The starting design was a 74-residue minibinder that laid three helices against its target, a nucleotide kinase.

Target sequence: MKETKIISGFPAIGKSSLFKNNNDYSILDSDSIDFSWVDKTDKRNPDFPNNYIKHIKENIGKVDYILISTHHLVRKELENNKMDYTIVYPSIELKEEYMERIKKRGNTEAFAKIINDNWEKFIKEIESETFPKLIKLNKGQYLSDVISKI

Starting design: SLQALAERFAELLERVKAGQLSLSLDAEINRVLRAIAREPGHPAEAEFLVGYHNFEWEEAVERLEAAGGKVSNN

Modelled complex:
Amino acid sequence: MKETKIISGFPAIGKSSLFKNNNDYSILDSDSIDFSWVDKTDKRNPDFPNNYIKHIKENIGKVDYILISTHHLVRKELENNKMDYTIVYPSIELKEEYMERIKKRGNTEAFAKIINDNWEKFIKEIESETFPKLIKLNKGQYLSDVISKI
Amino acid sequence: SLQALAERFAELLERVKAGQLSLSLDAEINRVLRAIAREPGHPAEAEFLVGYHNFEWEEAVERLEAAGGKVSNN
């Protein structure tokens, strides 16, 4: 039975590259899209994030890492369930580097603007967290550079 | 297009941040987010935007309720 680690990742930290290029460990990239809406409707699922947390629990022990976003409702529910997790996020000084990463990824201008306009708010909100393990990325680092510390 | 959808999302979310809270606004935002989520190759962007919407919505509702207001049914 594997000791599964849950990783909440800030945008552009290198989640997808880690998943695609990895031969050393098993990873579940847990996309919560199918848990967020009622079937084929535009209505939010009222059981979210509880349905998503159940999915995560069912995969503990089966993979080495479960990757999730920085979605605050999911993080809050992990804490309520006493499910240890790690947030990986950029040092606040790396705004220009991350804006370039986002541009290179082909994300929209509107997405980039949201990150740009809320950079300090997002990072400070993460740094206020006391329950998860916090791992701050320095200049030029990606998730793969710190995966062993998780 | 994905760019147009993302721009529409940002416009609608500014109304949330301004305290214009209604069930119809929330429904429209969710329609836009669902459309973004169905674009090829962009589910991760959609997931982040859902979380950002939830965060801003909760903060705006807290402010509205602290001032004695309620989310509109419109």

The binder's third helix supplied most of the interface, with Phe48, Leu49 and Tyr52 against a hydrophobic patch that included the target's Phe111, Ile114, Ile115 and Phe122. The second helix ran past the target's Trp37, Asp42 and Arg44, while the first rested near target Thr108.

All structures and outcomes here were computed, not measured. Each trial made one substitution in the best binder so far, called the reference.

With arginine 34 changed to aspartate, predicted affinity for the target decreased. This second-helix arginine had lain against the target's Trp37 and Asp42, whereas aspartate only grazed Trp37 and Thr41. Contacts with target His71 and His72 were lost too. A short, negative side chain probably made a poor neighbour for the acidic Asp42.

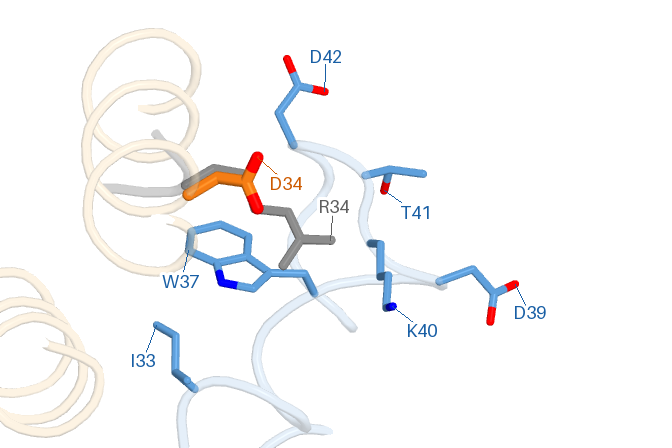
Arginine 34 (gray) to aspartate (orange), with the target's Trp37, Thr41 and Asp42 in blue. Throughout, dashed lines are the polar contacts of just the one model drawn; some don't hold up in repeat predictions, and the text doesn't count them.

When proline 43 to arginine was introduced, modelled binding improved greatly. At the start of the third helix, proline had hardly reached the target's Asp31 and Ile33. Arginine packed against both and formed salt bridges with target Asp31 and Asp34. Positive charge beside this acidic pair likely explained much of the gain, although contacts along the second helix also shifted. This variant became the reference.

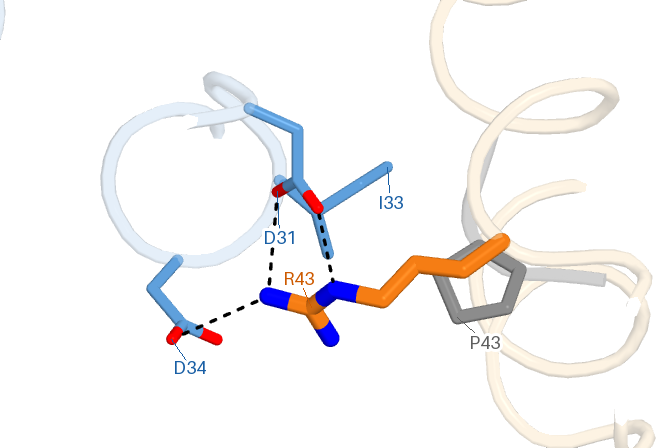
Proline 43 to arginine, with the target's Asp31, Ile33 and Asp34.

Phenylalanine 48 to valine was a predicted impairment. From the third helix, the ring had reached the target's Pro11, Phe111, Ile115 and Phe122, and valine kept only Phe111. Although hydrophobic, valine was apparently too small to span the patch.

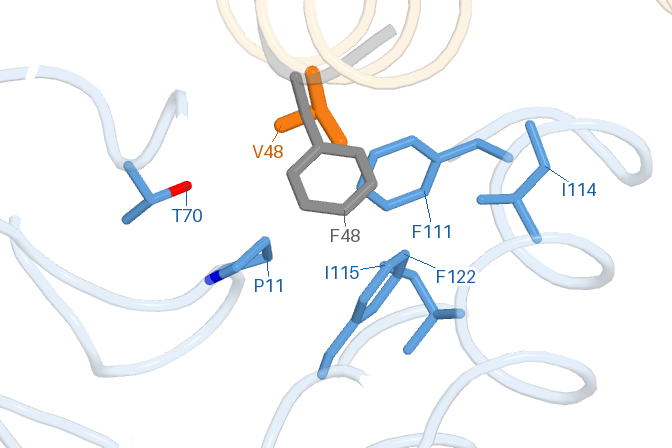
Phenylalanine 48 to valine, with the target's Pro11, Phe111, Ile115 and Phe122.

On changing aspartate 26 to valine, computed affinity fell sharply. The second-helix aspartate had formed a salt bridge with the target's Arg44, while valine found no lasting partner. Binder Trp57 also came away from that arginine, and binder Phe55 and Glu58 lost contacts with target His72. The charge pair may have steadied a wider stretch of the interface.

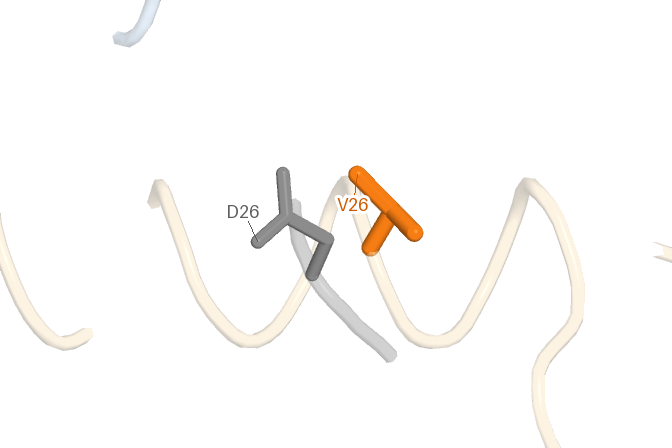
Aspartate 26 to valine, with the old binder laid onto the new pose.

Putting glutamate 47 to lysine into the reference weakened predicted binding. This third-helix glutamate sat near the like-charged target Asp31, but it also hydrogen-bonded to the target's Ser32 and Ser69. Lysine gave up those bonds and gained a salt bridge with target Asp29. The original polar fit seemed to be worth more than the better match of charges.

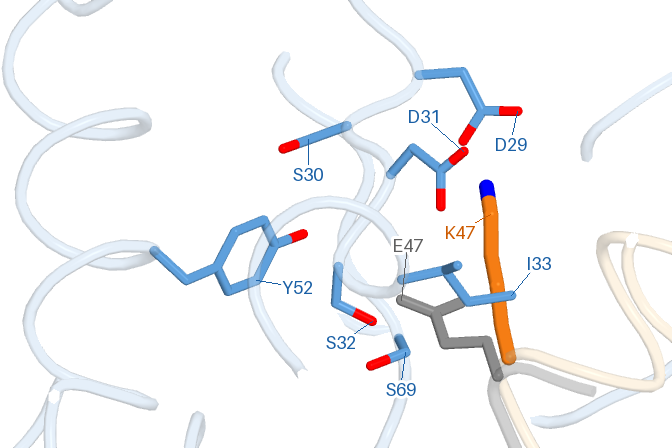
Glutamate 47 to lysine, with the target's Asp29, Asp31, Ser32 and Ser69.

Phenylalanine 48 to glutamine came out as a loss in modelled binding. Glutamine still touched the target's Pro11 and Phe111 but, like valine, missed Ile115 and Phe122. Together, the two substitutions suggested that this position needed a broad nonpolar surface.

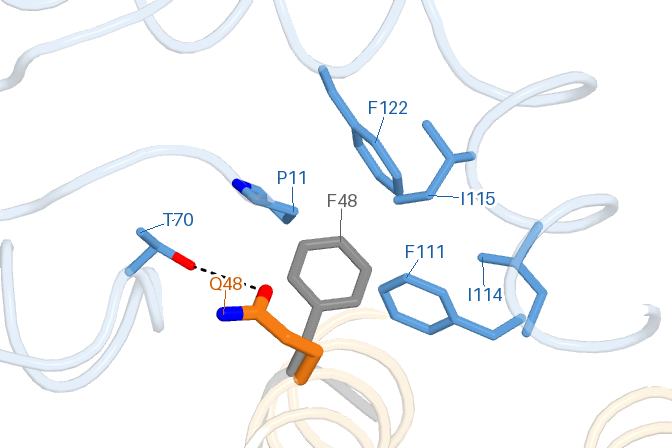
Phenylalanine 48 to glutamine, with the target's Pro11, Phe111, Ile115 and Phe122.

With glutamine 3 changed to glutamate, expected affinity stayed put. Both versions of this first-helix residue hydrogen-bonded to the backbone of target Glu109. Glutamate lost the bond to that residue's side chain, but added one to the backbone of target Ala110 and leaned on Thr108. The exchange appeared roughly even, and the reference kept glutamine.

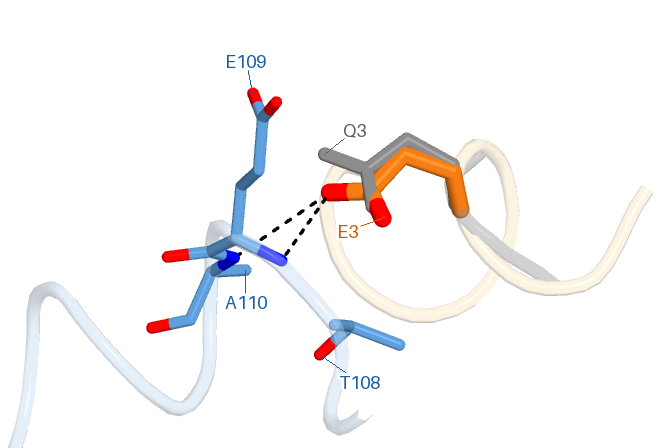
Glutamine 3 to glutamate, with the target's Thr108, Glu109 and Ala110.

When asparagine 30 to tyrosine was introduced, predicted binding was essentially unchanged. From the second helix, asparagine had hydrogen-bonded to the target's Trp37 and the backbone of Asp42. Tyrosine lay against target Trp37 and Arg44, with a backbone hydrogen bond to Trp37. Its packing may have offset the contacts that binder Asp26 and Trp57 lost with Arg44. Asparagine stayed.

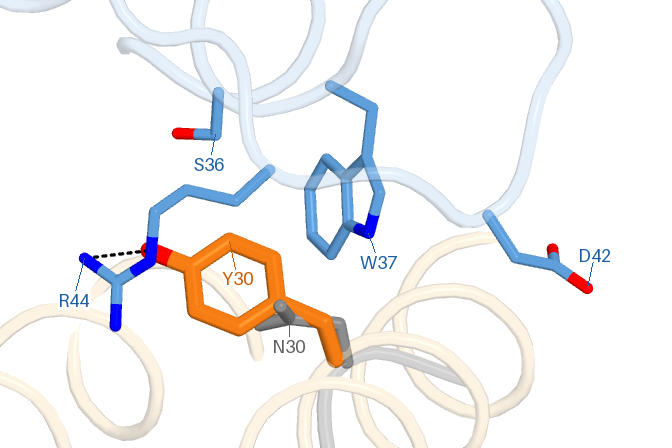
Asparagine 30 to tyrosine, with the target's Trp37, Asp42 and Arg44.

Leucine 2 to phenylalanine was a large predicted impairment. Both side chains, near the start of the first helix, rested on target Thr108, so the local contacts did not explain the drop. Farther away, binder Asn30 and Arg34 lost hydrogen bonds to the target's backbone, perhaps because the larger ring nudged the whole binder.

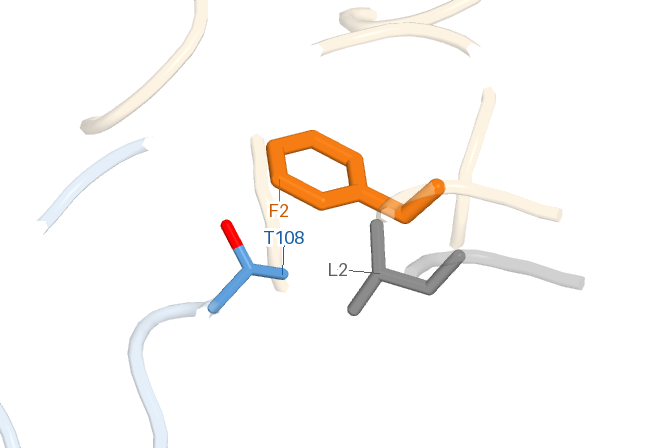
Leucine 2 to phenylalanine, with the target's Thr108.

On changing leucine 2 to histidine, computed affinity held about level, and the reference stood. Histidine kept the contact with target Thr108, although binder Arg34, Glu45 and Glu47 shed some interactions. Its smaller, more polar ring was apparently easier to accommodate than phenylalanine's.

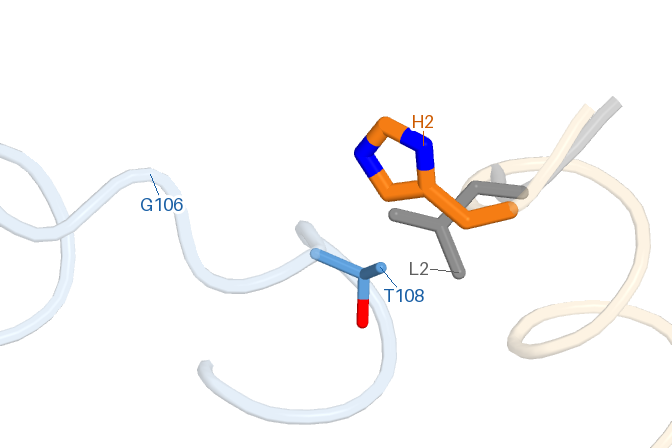
Leucine 2 to histidine, with the target's Gly106 and Thr108.

Introducing glutamate 45 to alanine greatly weakened modelled binding. This third-helix glutamate had hydrogen-bonded to Asn107 and Thr108 in a target loop, including the backbone of Thr108. Alanine retained only the packing against target Phe111, and binder Ala6 slipped from target Thr108 to Ala110. The carboxylate probably anchored the binder to this loop in a way a methyl group could not.

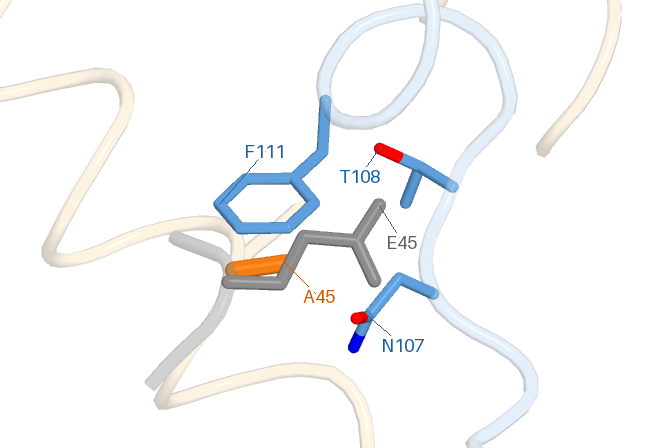
Glutamate 45 to alanine, with the target's Asn107, Thr108 and Phe111.

Alanine 46 to methionine brought a steep loss in predicted binding. Alanine, on the third helix, had only brushed the target's Ile33, while methionine pressed against both Ile33 and Trp37. However, binder Asn30 lost its hydrogen bonds to target Trp37 and Asp42, and binder Asp26 stopped packing against target Arg44. The added bulk likely disturbed the seating of the second helix.

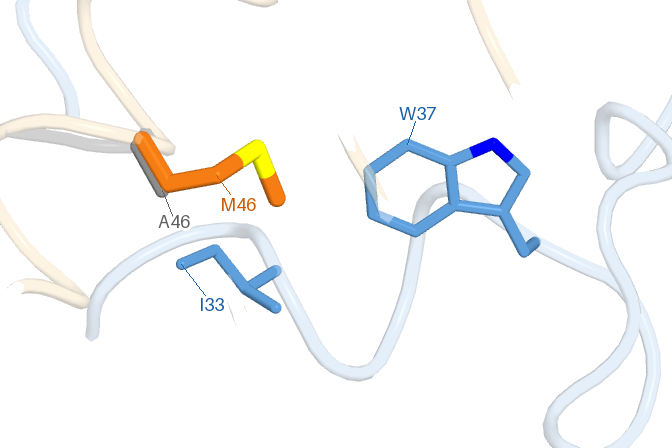
Alanine 46 to methionine, with the target's Ile33 and Trp37.

With histidine 42 changed to glutamine, expected affinity hardly moved. In the loop before the third helix, histidine had skimmed the target's Gly106 and Asn107, and glutamine skimmed only Gly106. Neither seemed to contribute much, and histidine was retained.

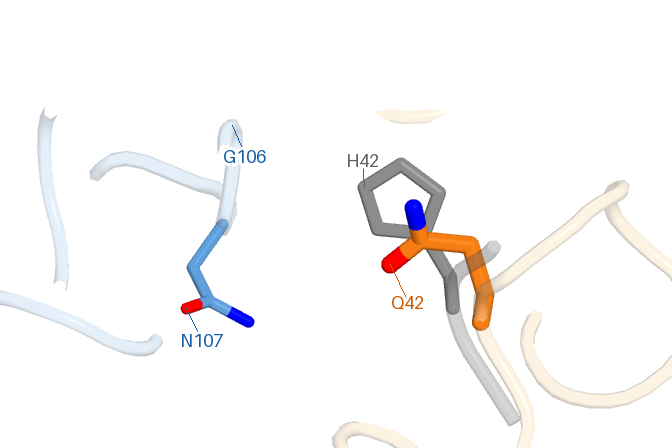
Histidine 42 to glutamine, with the target's Gly106 and Asn107.

When alanine 27 to methionine was tried in the reference, modelled binding remained much the same. The longer side chain reached from the second helix to the target's Asp42 and Lys43, where alanine had just grazed Asp42. Laying a nonpolar group against charged loop residues probably offered little, and the substitution was not kept.

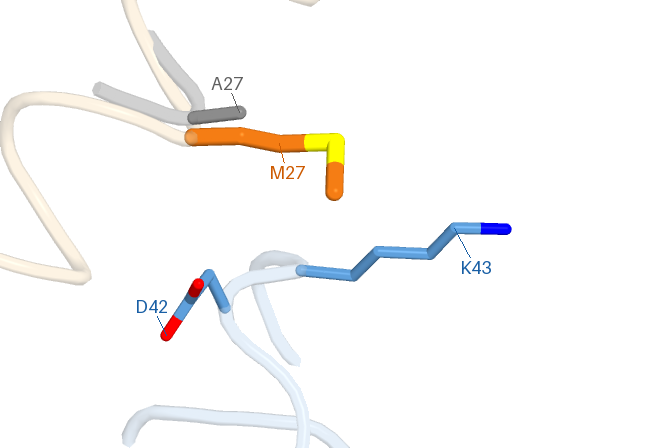
Alanine 27 to methionine, with the target's Asp42 and Lys43.

Asparagine 30 to arginine was a predicted wash, leaving the reference as it was. Arginine traded the hydrogen bonds to target Trp37 and Asp42 for packing against Trp37 and the like-charged Arg44. As with tyrosine, contact with the target's tryptophan survived, which may explain why such different side chains were tolerated.

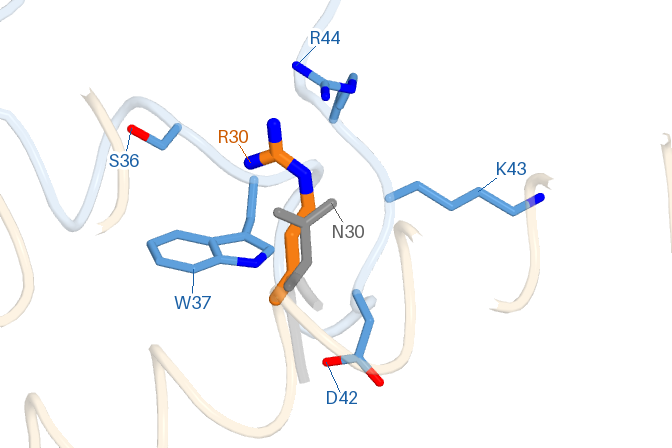
Asparagine 30 to arginine, with the target's Trp37, Asp42 and Arg44.

On changing alanine 46 to tryptophan, computed affinity dropped steeply. Tryptophan touched the target's Ser32, Ile33, Ser36 and Trp37, well beyond alanine's reach. Yet binder Asp26 lost its salt bridge with target Arg44, and binder Asn30 its hydrogen bond to Trp37. Like methionine, tryptophan seemed to act as a wedge, making its own contacts at the expense of others.

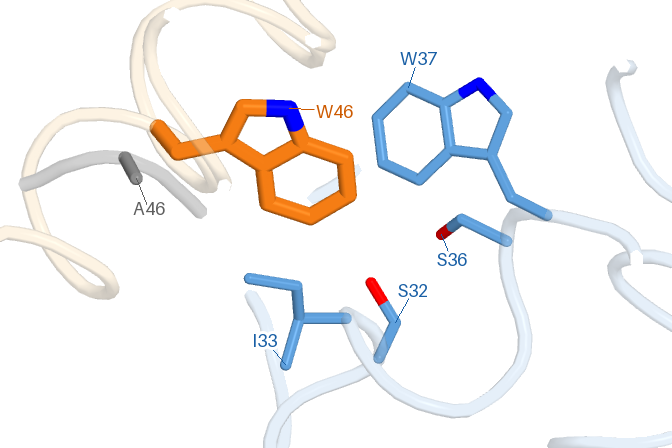
Alanine 46 to tryptophan, with the target's Ser32, Ile33, Ser36 and Trp37.

When leucine 2 to alanine was introduced, predicted binding improved. Alanine made only glancing contact with target Thr108, where leucine had packed. Elsewhere, binder Phe55 gained contact with target Lys121, and binder Glu47 lost its hydrogen bond to target Ser69. These shifts did not clearly explain the gain, but with histidine neutral and phenylalanine much worse, less bulk here may have let the binder settle more comfortably. This variant became the reference.

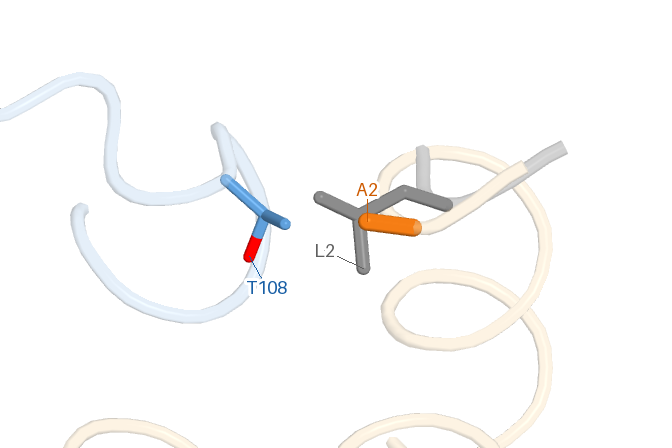
Leucine 2 to alanine, with the target's Thr108.

Histidine 53 to tyrosine made no real difference to modelled binding and was not carried forward. Either ring on the third helix only brushed target Arg44, suggesting a peripheral role. Binder Asn30 and Tyr52 lost hydrogen bonds, and Phe55 its contact with target Lys121, without evident cost.

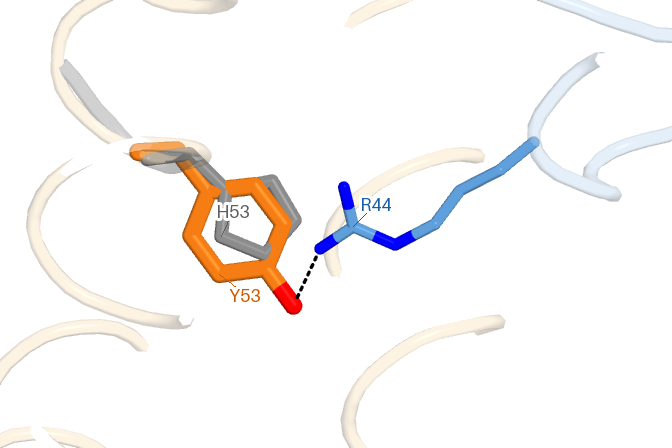
Histidine 53 to tyrosine, with the target's Arg44.

With arginine 31 changed to tryptophan, predicted affinity stayed about where it was. Both residues leaned from the second helix onto target Asp42, so a positive charge did not appear necessary for this contact. The reference kept arginine.

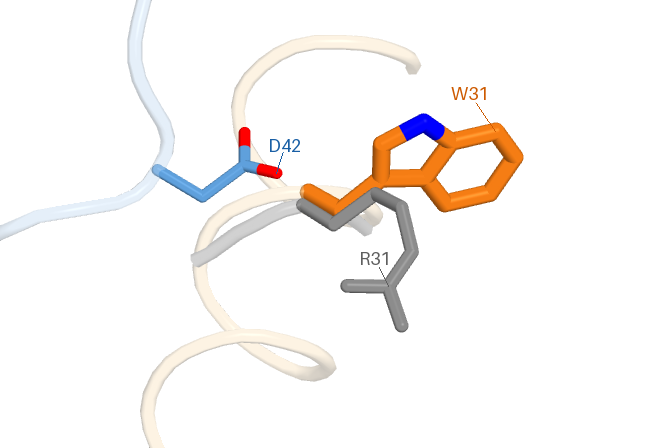
Arginine 31 to tryptophan, with the target's Asp42.

The best design of the series carried proline 43 to arginine and leucine 2 to alanine. It ranked far above the start in predicted binding, and its interface was modelled with confidence.

Final design: SAQALAERFAELLERVKAGQLSLSLDAEINRVLRAIAREPGHRAEAEFLVGYHNFEWEEAVERLEAAGGKVSNN

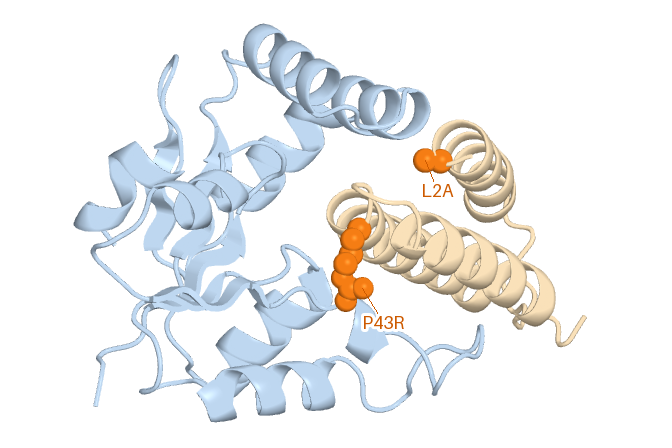
The final complex, with the target in pale blue, the binder in pale orange and the side chains that differ from the start as orange spheres.

For this target, the predictions favored a hydrophobic centre surrounded by well-placed polar anchors. At the centre, binder position 48 did best with a large aromatic ring spanning the target's Pro11, Phe111, Ile115 and Phe122. Around it, they favored binder Arg43 against target Asp31 and Asp34, binder Asp26 against target Arg44, and binder Arg34 beside target Trp37 and Asp42. Glutamates at binder positions 45 and 47 supplied hydrogen bonds, the former to the target's Asn107 and Thr108 and the latter to its Ser32.

The predictions also favored leaving room, with alanine at binder positions 2 and 46. They argued against bulk at 46, phenylalanine at 2, smaller side chains at 48, removing the acid at 26 or 45, and reversing the charge at 34 or 47. Binder positions 3, 27, 30, 31, 42 and 53 tolerated the substitutions tried but gained nothing from them. Extra contact alone was a poor guide to predicted binding, especially when the existing anchors gave way to accommodate it.